# Mutating a nanobody against ribosomal protein L21

The target was ribosomal protein L21 from Raphidophyceae, possibly just one domain of it.

Target sequence: MDYAVIEVSGRQFWVYPKQFCYINYLPVWSGTKICLKKVLLIRKNKEIKLGFPHVLNASVQALVLYHLLDRKCIVYKMKPKKKYRRKNGHRQTLTKLRINSFKFK

Starting nanobody, numbered sequentially along the chain: QVQLVESGGGLVQAGGSLRLSCAASGRTFSDNSIGWFRQAPGKEREFVAAIILSDDIEYYADSVKGRFTISRDNAKNTVYLQMNSLKPEDTAVYYCAARVKPYPSRGRLVDTIYWGQGTQVTVSS

This is the structural model for those sequences.
Amino acid sequence: MDYAVIEVSGRQFWVYPKQFCYINYLPVWSGTKICLKKVLLIRKNKEIKLGFPHVLNASVQALVLYHLLDRKCIVYKMKPKKKYRRKNGHRQTLTKLRINSFKFK
Amino acid sequence: QVQLVESGGGLVQAGGSLRLSCAASGRTFSDNSIGWFRQAPGKEREFVAAIILSDDIEYYADSVKGRFTISRDNAKNTVYLQMNSLKPEDTAVYYCAARVKPYPSRGRLVDTIYWGQGTQVTVSS
């Protein structure tokens, strides 16, 4: 099974070919193809390559679908009873991608 | 709000080169993605190239890859499109566009795109 770990804005995401992936907001245009070159680890054809920090000549091809809000995060505290619902719905902006293929040499 | 002003369009022979400019104002340059789209007569507007200003990430439509180069000058808040090896098929009105981070309103994302007025590029055979 092929997979890769990519880095976007300092965070890592586990991705699979021909599957959807949600990443932190990236200011890319919906409907365009992008090439994510910050690949920390890639497995293709039963061969694993680890980057130092990025795998050379490796990239993940993706189609940008759209941007969306993540689910609300409600902080639940097990401590003193008064306040375990402090946050108003804070939602992160995400970018949905369709992962097409991996490339490396 | 973002205001975009394109320049550099014109008439050029096939195989020639042009450089388009898009001057952006009203926001810091680092918060946006700036790109180019084009529209030929009777066709839908299509993506050409874009740059993500915070990361210097560039990407291109397949039809222009290797011939067009997008770049920026942060000091002038300007994005450039260098168009080389022009073909008659590249004839179109070229629009600069800026994408700002979508914001939530009433539970939905509001996705705002600012467009320039366009500049004509004509490639004669």

All structures and binding effects described here came from computational prediction, not from laboratory measurement.

## CDR2 and CDR3 side chains on the target surface

The first mutant changed tyrosine 59 to phenylalanine in CDR2. Tyr59 lay against target Val28, Trp29, Thr32 and Ile34 and hydrogen-bonded to the Trp29 backbone. With phenylalanine in place, the target was predicted to be engaged less well than by the parent, and no reliable pose emerged. Only the hydroxyl had been removed, so its hydrogen bond probably mattered.

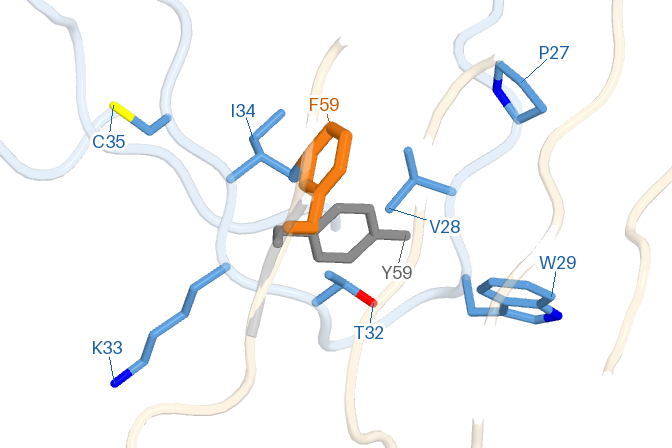
Tyrosine 59 to phenylalanine near target Val28, Trp29, Thr32 and Ile34, with the old side chain gray, the new one orange and target residues blue. These views use one predicted model apiece and draw its polar contacts as dashes; the text goes by what most predictions agree on, which may be fewer bonds.

Next came leucine 109 to phenylalanine in CDR3, where the leucine rested on target His67, Leu68 and Leu69. The modelled hold on the target became looser, with no convincing placement of the binder. A rigid ring may have been too bulky for this patch of strand.

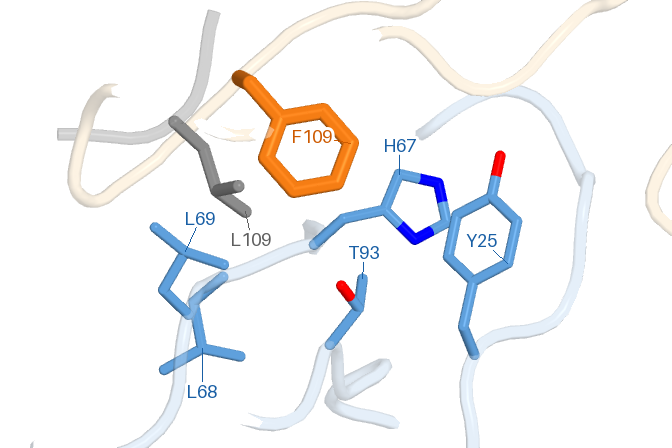
Leucine 109 to phenylalanine, with target His67, Leu68 and Leu69.

Changing tyrosine 59 to isoleucine removed both the ring that covered target residues from Val28 to Ile34 and the hydroxyl that reached the Trp29 backbone. The calculations suggested poorer binding and gave no dependable complex. As with phenylalanine, a purely hydrophobic side chain seemed insufficient here.

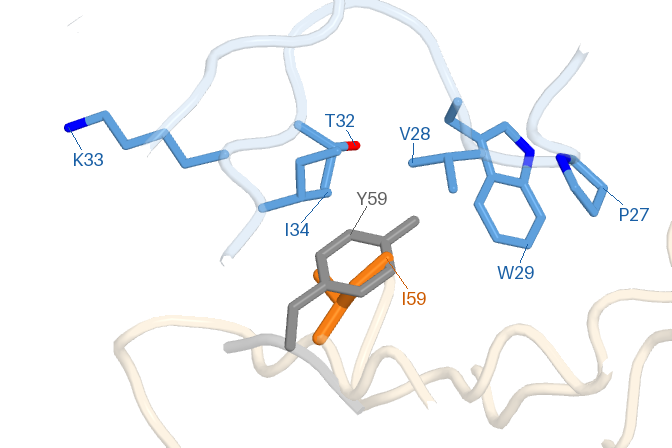
Tyrosine 59 to isoleucine, with target Val28, Trp29, Thr32 and Ile34.

Isoleucine 52 to tyrosine altered a CDR2 contact with target Leu26 and Pro27. This mutant showed a predicted loss of affinity, and its position on the target was uncertain. The larger side chain plausibly crowded the target loop.

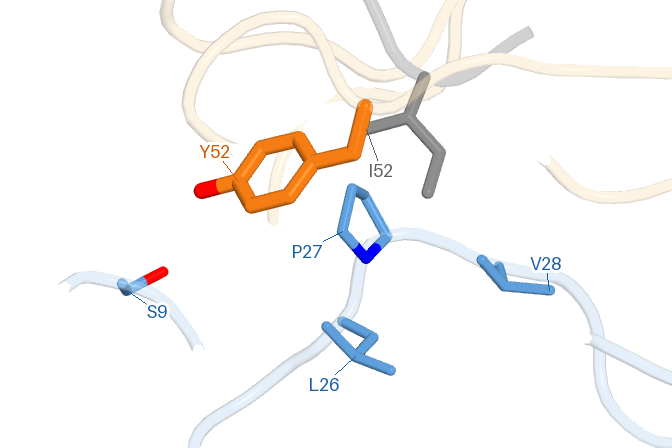
Isoleucine 52 to tyrosine, with target Leu26, Pro27 and Val28.

Leucine 109 to isoleucine kept the size of the side chain lying on target His67, Leu68 and Leu69 but moved its branch toward the backbone. Our calculations indicated that this disfavored complex formation, and no trustworthy pose was found. Since phenylalanine had also fared worse, the site probably depended on leucine's shape as well as its hydrophobicity.

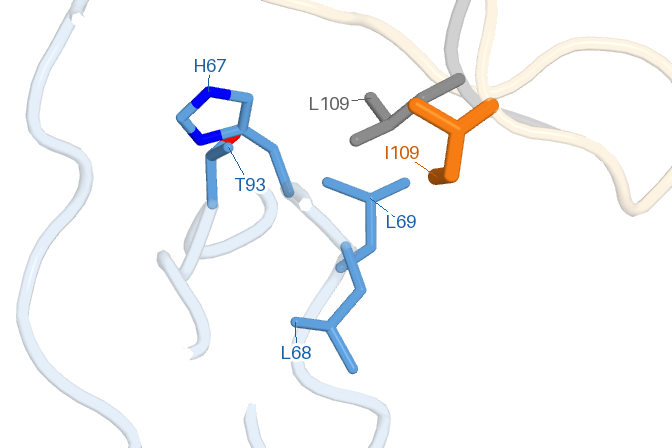
Leucine 109 to isoleucine, with target His67, Leu68 and Leu69.

## Around target Tyr25, Pro27 and Trp29

One CDR3 mutant combined valine 100 to glycine with serine 105 to isoleucine. Val100 only grazed target Tyr25, and Ser105 had no lasting contact. Predicted binding moved upward, and this mutant became the parent. The Gly100 backbone hydrogen-bonded to target Tyr25, Ile105 still made no consistent contact, and binder Ser33 lost a hydrogen bond to target Trp29. Removing the branched valine may have let the backbone settle against Tyr25, but neither mutation was tested alone.

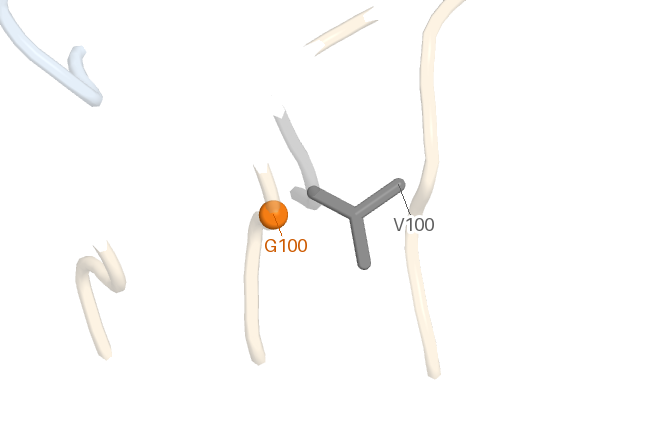
Valine 100 to glycine, with no target residue near enough to be drawn.

Serine 33 to valine in CDR1 was paired with alanine 50 to glycine in CDR2. Ser33 touched target Pro27 and Trp29 and hydrogen-bonded to the Pro27 backbone, while Ala50 sat against Trp29. With both mutations in place, predicted engagement was far worse than the parent's, with no credible pose. Valine may have crowded the loop, or glycine may have taken support from Trp29; the pair could not distinguish these.

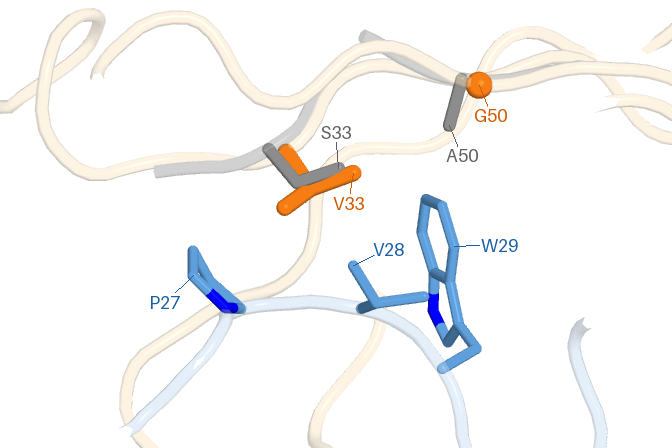
Serine 33 to valine and alanine 50 to glycine, with target Pro27, Val28 and Trp29.

Serine 33 to glycine, made alone, removed the side chain that met target Pro27 and Trp29. The modelled hold tightened, and the mutation was carried forward. Gly33 only brushed those two residues and lacked the hydrogen bond to Pro27. Contacts alone did not explain the gain, though room for the target loop may have been worth more than that bond.

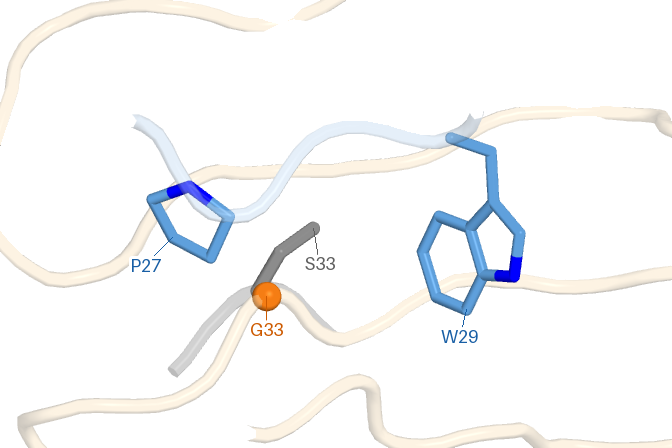
Serine 33 to glycine, with target Pro27 and Trp29.

Alanine 50 to tryptophan replaced a methyl group touching target Trp29 with a large double ring. The prediction was much poorer binding, without a reliable complex. The new ring probably competed for the space that the target's own tryptophan occupied.

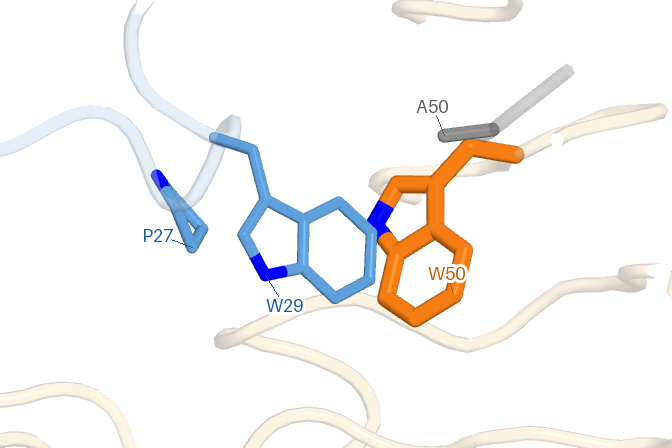
Alanine 50 to tryptophan, with target Pro27 and Trp29.

## Along the Leu26 loop and the His67 strand of the target

Arginine 99 to leucine came together with proline 104 to leucine, both in CDR3. Arg99 ran along target Pro27, Val28 and Trp29 and hydrogen-bonded to the Val28 backbone and to His67; Pro104 just reached target Leu69. The mutant suffered a large loss in predicted affinity and could not be placed with confidence. Losing arginine's reach and polar tip was a plausible cause, though replacing the proline could also have disturbed the loop.

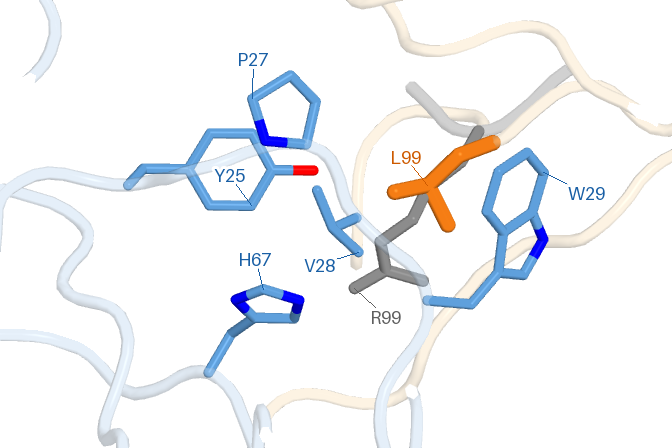
Arginine 99 to leucine, with target Pro27, Val28, Trp29 and His67.

Isoleucine 52 to valine trimmed one carbon from a side chain that by then touched target Leu26, Pro27 and Val28. Our calculations indicated that this favored complex formation, and it became the new parent. Val52 kept Leu26 and Pro27, while binder Asp55 gained contact with target Ser9 and binder Ile57 with target Leu26. The smaller residue apparently let CDR2 sit closer, consistent with the poor showing of tyrosine here.

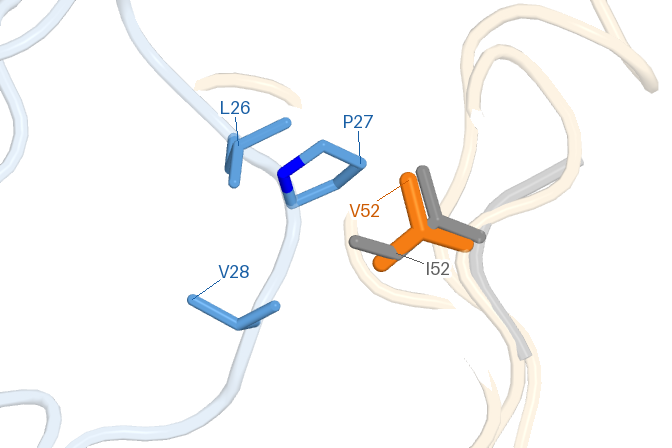
Isoleucine 52 to valine, with target Leu26, Pro27 and Val28.

Arginine 99 to lysine followed. In this parent, Arg99 lay along target Pro27, Val28 and Trp29 without its earlier hydrogen bonds. Predicted binding moved in neither direction, so arginine stayed. Lys99 kept all three contacts and also touched target His67, suggesting that either long, positively charged side chain could serve.

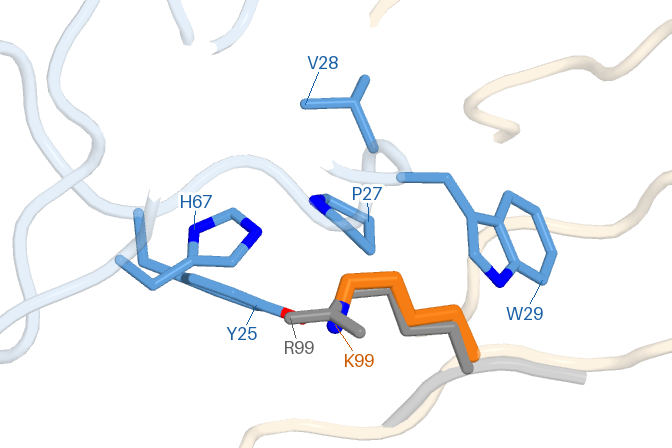
Arginine 99 to lysine, with target Pro27, Val28, Trp29 and His67.

Isoleucine 57 to valine in CDR2 was combined with leucine 109 to phenylalanine. Ile57 touched target Leu26, and Leu109 still covered target His67, Leu68 and Leu69. With these in place, the target was predicted to be engaged far less well, and no dependable pose remained. Phe109 had already been unfavorable alone in an earlier parent, making it the likelier cause, but the effect of Val57 was unresolved.

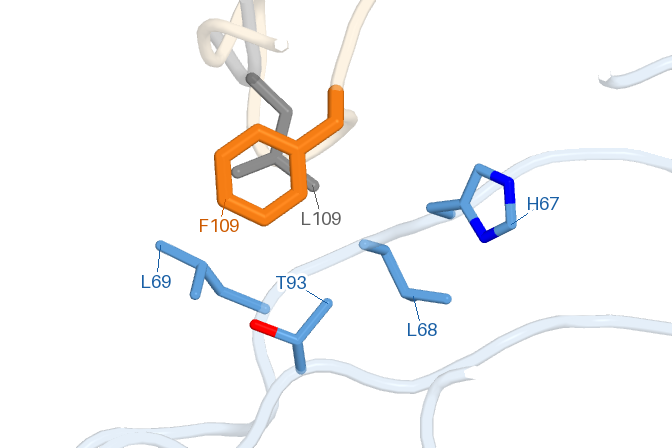
Leucine 109 to phenylalanine, with target His67, Leu68, Leu69 and Thr93.

## The Trp29 pocket and the rim of the interface

Isoleucine 113 to aspartate put a charge on a CDR3 position that made only glancing contact with target Trp29. The computed hold was neither tighter nor looser, and the parent was kept. Asp113 hydrogen-bonded to Trp29 and binder Tyr59 gained contact with target Lys33, while binder Lys101 lost target Thr93. The new bond may have only repaid the cost of stripping water from a carboxylate.

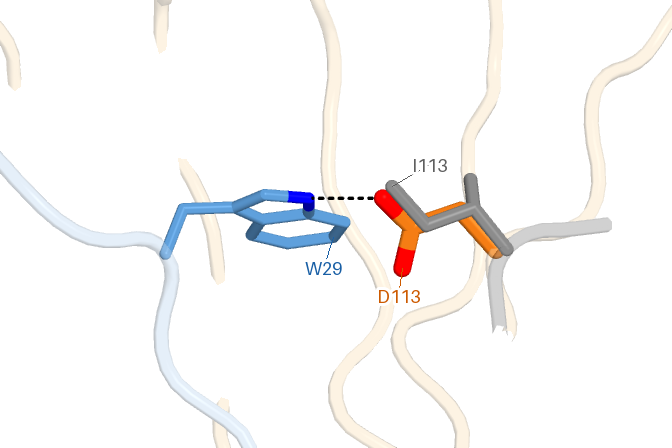
Isoleucine 113 to aspartate, with target Trp29.

Glycine 35 to leucine added a side chain in CDR1 where the binder had just skimmed target Trp29. Modelling suggested much poorer binding and produced no convincing complex. As at position 50, the added bulk probably filled space needed by the tryptophan.

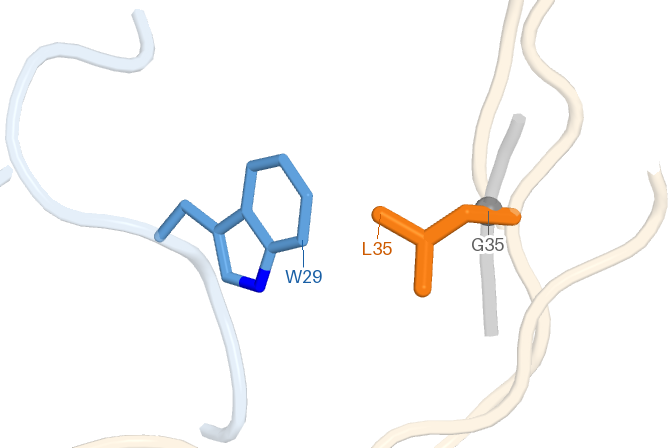
Glycine 35 to leucine, with target Trp29.

Aspartate 55 to serine shortened a CDR2 residue that touched target Ser9 and Leu26 and hydrogen-bonded to both the side chain and backbone of Ser9. Predicted affinity was on a par with the parent's, and the mutation was not kept. Ser55 had no persistent target contact, so those bonds seemed to contribute little, perhaps because water could replace them.

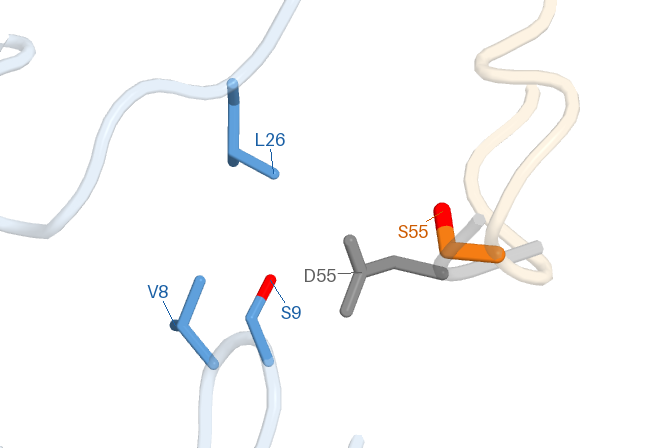
Aspartate 55 to serine, with target Val8, Ser9 and Leu26.

Glycine 100 to tyrosine was paired with proline 104 to isoleucine. The Gly100 backbone bonded to target Tyr25, and Pro104 lightly touched target Leu69. Our calculations indicated that the pair was about neutral toward complex formation, leaving the parent unchanged. Tyr100 kept the backbone bond, Ile104 rested on Leu69, and contact with target Thr93 passed from binder Lys101 to Leu109. Neither glycine nor proline therefore appeared essential, although opposing effects could have cancelled.

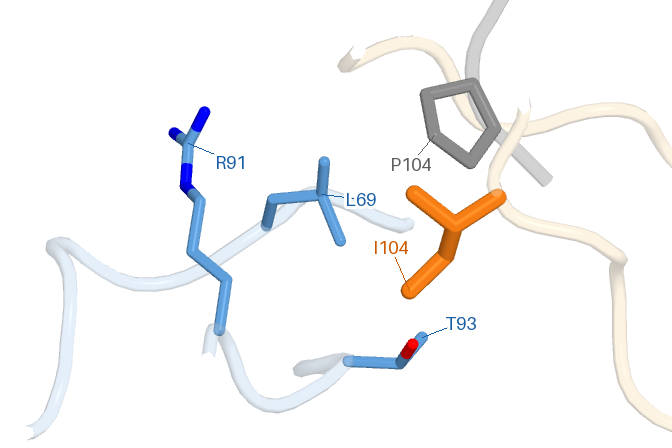
Proline 104 to isoleucine, with target Leu69, Arg91 and Thr93.

Isoleucine 34 to leucine in CDR1 accompanied tyrosine 59 to isoleucine. Binder Ile34 hardly touched target Trp29, whereas Tyr59 covered target Val28, Thr32 and Ile34 and bonded to the Trp29 backbone. Predicted binding went sharply downward. Leu34 remained marginal, and Ile59 kept target Val28 and Ile34 but lost Thr32 and the hydrogen bond.

CDR3 contacts shifted too. Binder Arg99 reached target Tyr25, and binder Leu109 and Asp111 bonded to the backbones of target His67 and Ser30, respectively. Meanwhile binder Gly100 lost its bond to Tyr25, and Lys101 lost both Tyr25 and Thr93. Given the earlier single mutants, losing Tyr59 was the likelier cause, though Leu34 may have contributed.

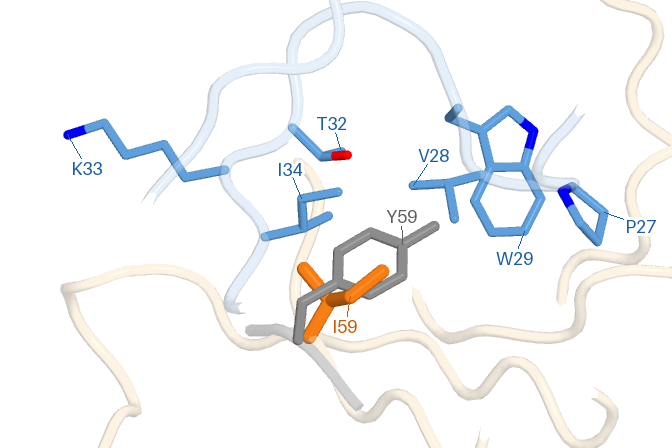
Tyrosine 59 to isoleucine, with target Val28, Trp29, Thr32 and Ile34.

## The whole interface

The best design carried serine 33 to glycine, isoleucine 52 to valine, valine 100 to glycine and serine 105 to isoleucine. It was predicted to bind far better than the starting nanobody, with moderate confidence in the modelled interface.

Final sequence: QVQLVESGGGLVQAGGSLRLSCAASGRTFSDNGIGWFRQAPGKEREFVAAIVLSDDIEYYADSVKGRFTISRDNAKNTVYLQMNSLKPEDTAVYYCAARGKPYPIRGRLVDTIYWGQGTQVTVSS

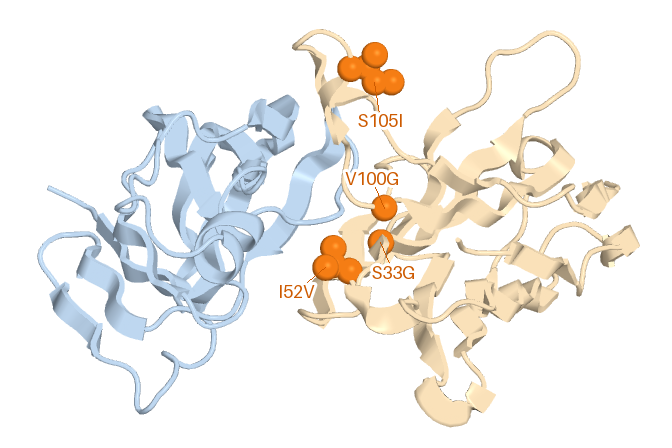
The final complex, with the target pale blue, the binder pale orange and side chains that differ from the start as orange spheres.

The predictions favored a binder that made room for the target loop from Tyr25 to Trp29. Binder Phe37, Ala50, Ala97 and Arg99 surrounded Trp29, and small residues suited the nearby positions: glycine at 33 and 35, alanine at 50 and valine at 52. Beside this pocket, the models preferred tyrosine at 59, with both its ring and its hydroxyl. Leucine at 109 fitted target His67 to Leu69, and either arginine or lysine served at 99.

The binder backbone at 100 bonded to target Tyr25 with either glycine or tyrosine present, and positions 55, 104 and 113 tolerated some change. Binder Phe47 against target Thr32 and the salt bridge from binder Asp62 to target Lys33 were present in both the starting and final models but were never tested. The predictions argued against adding bulk at binder positions 35, 50 or 52, removing the Tyr59 hydroxyl, or reshaping Leu109.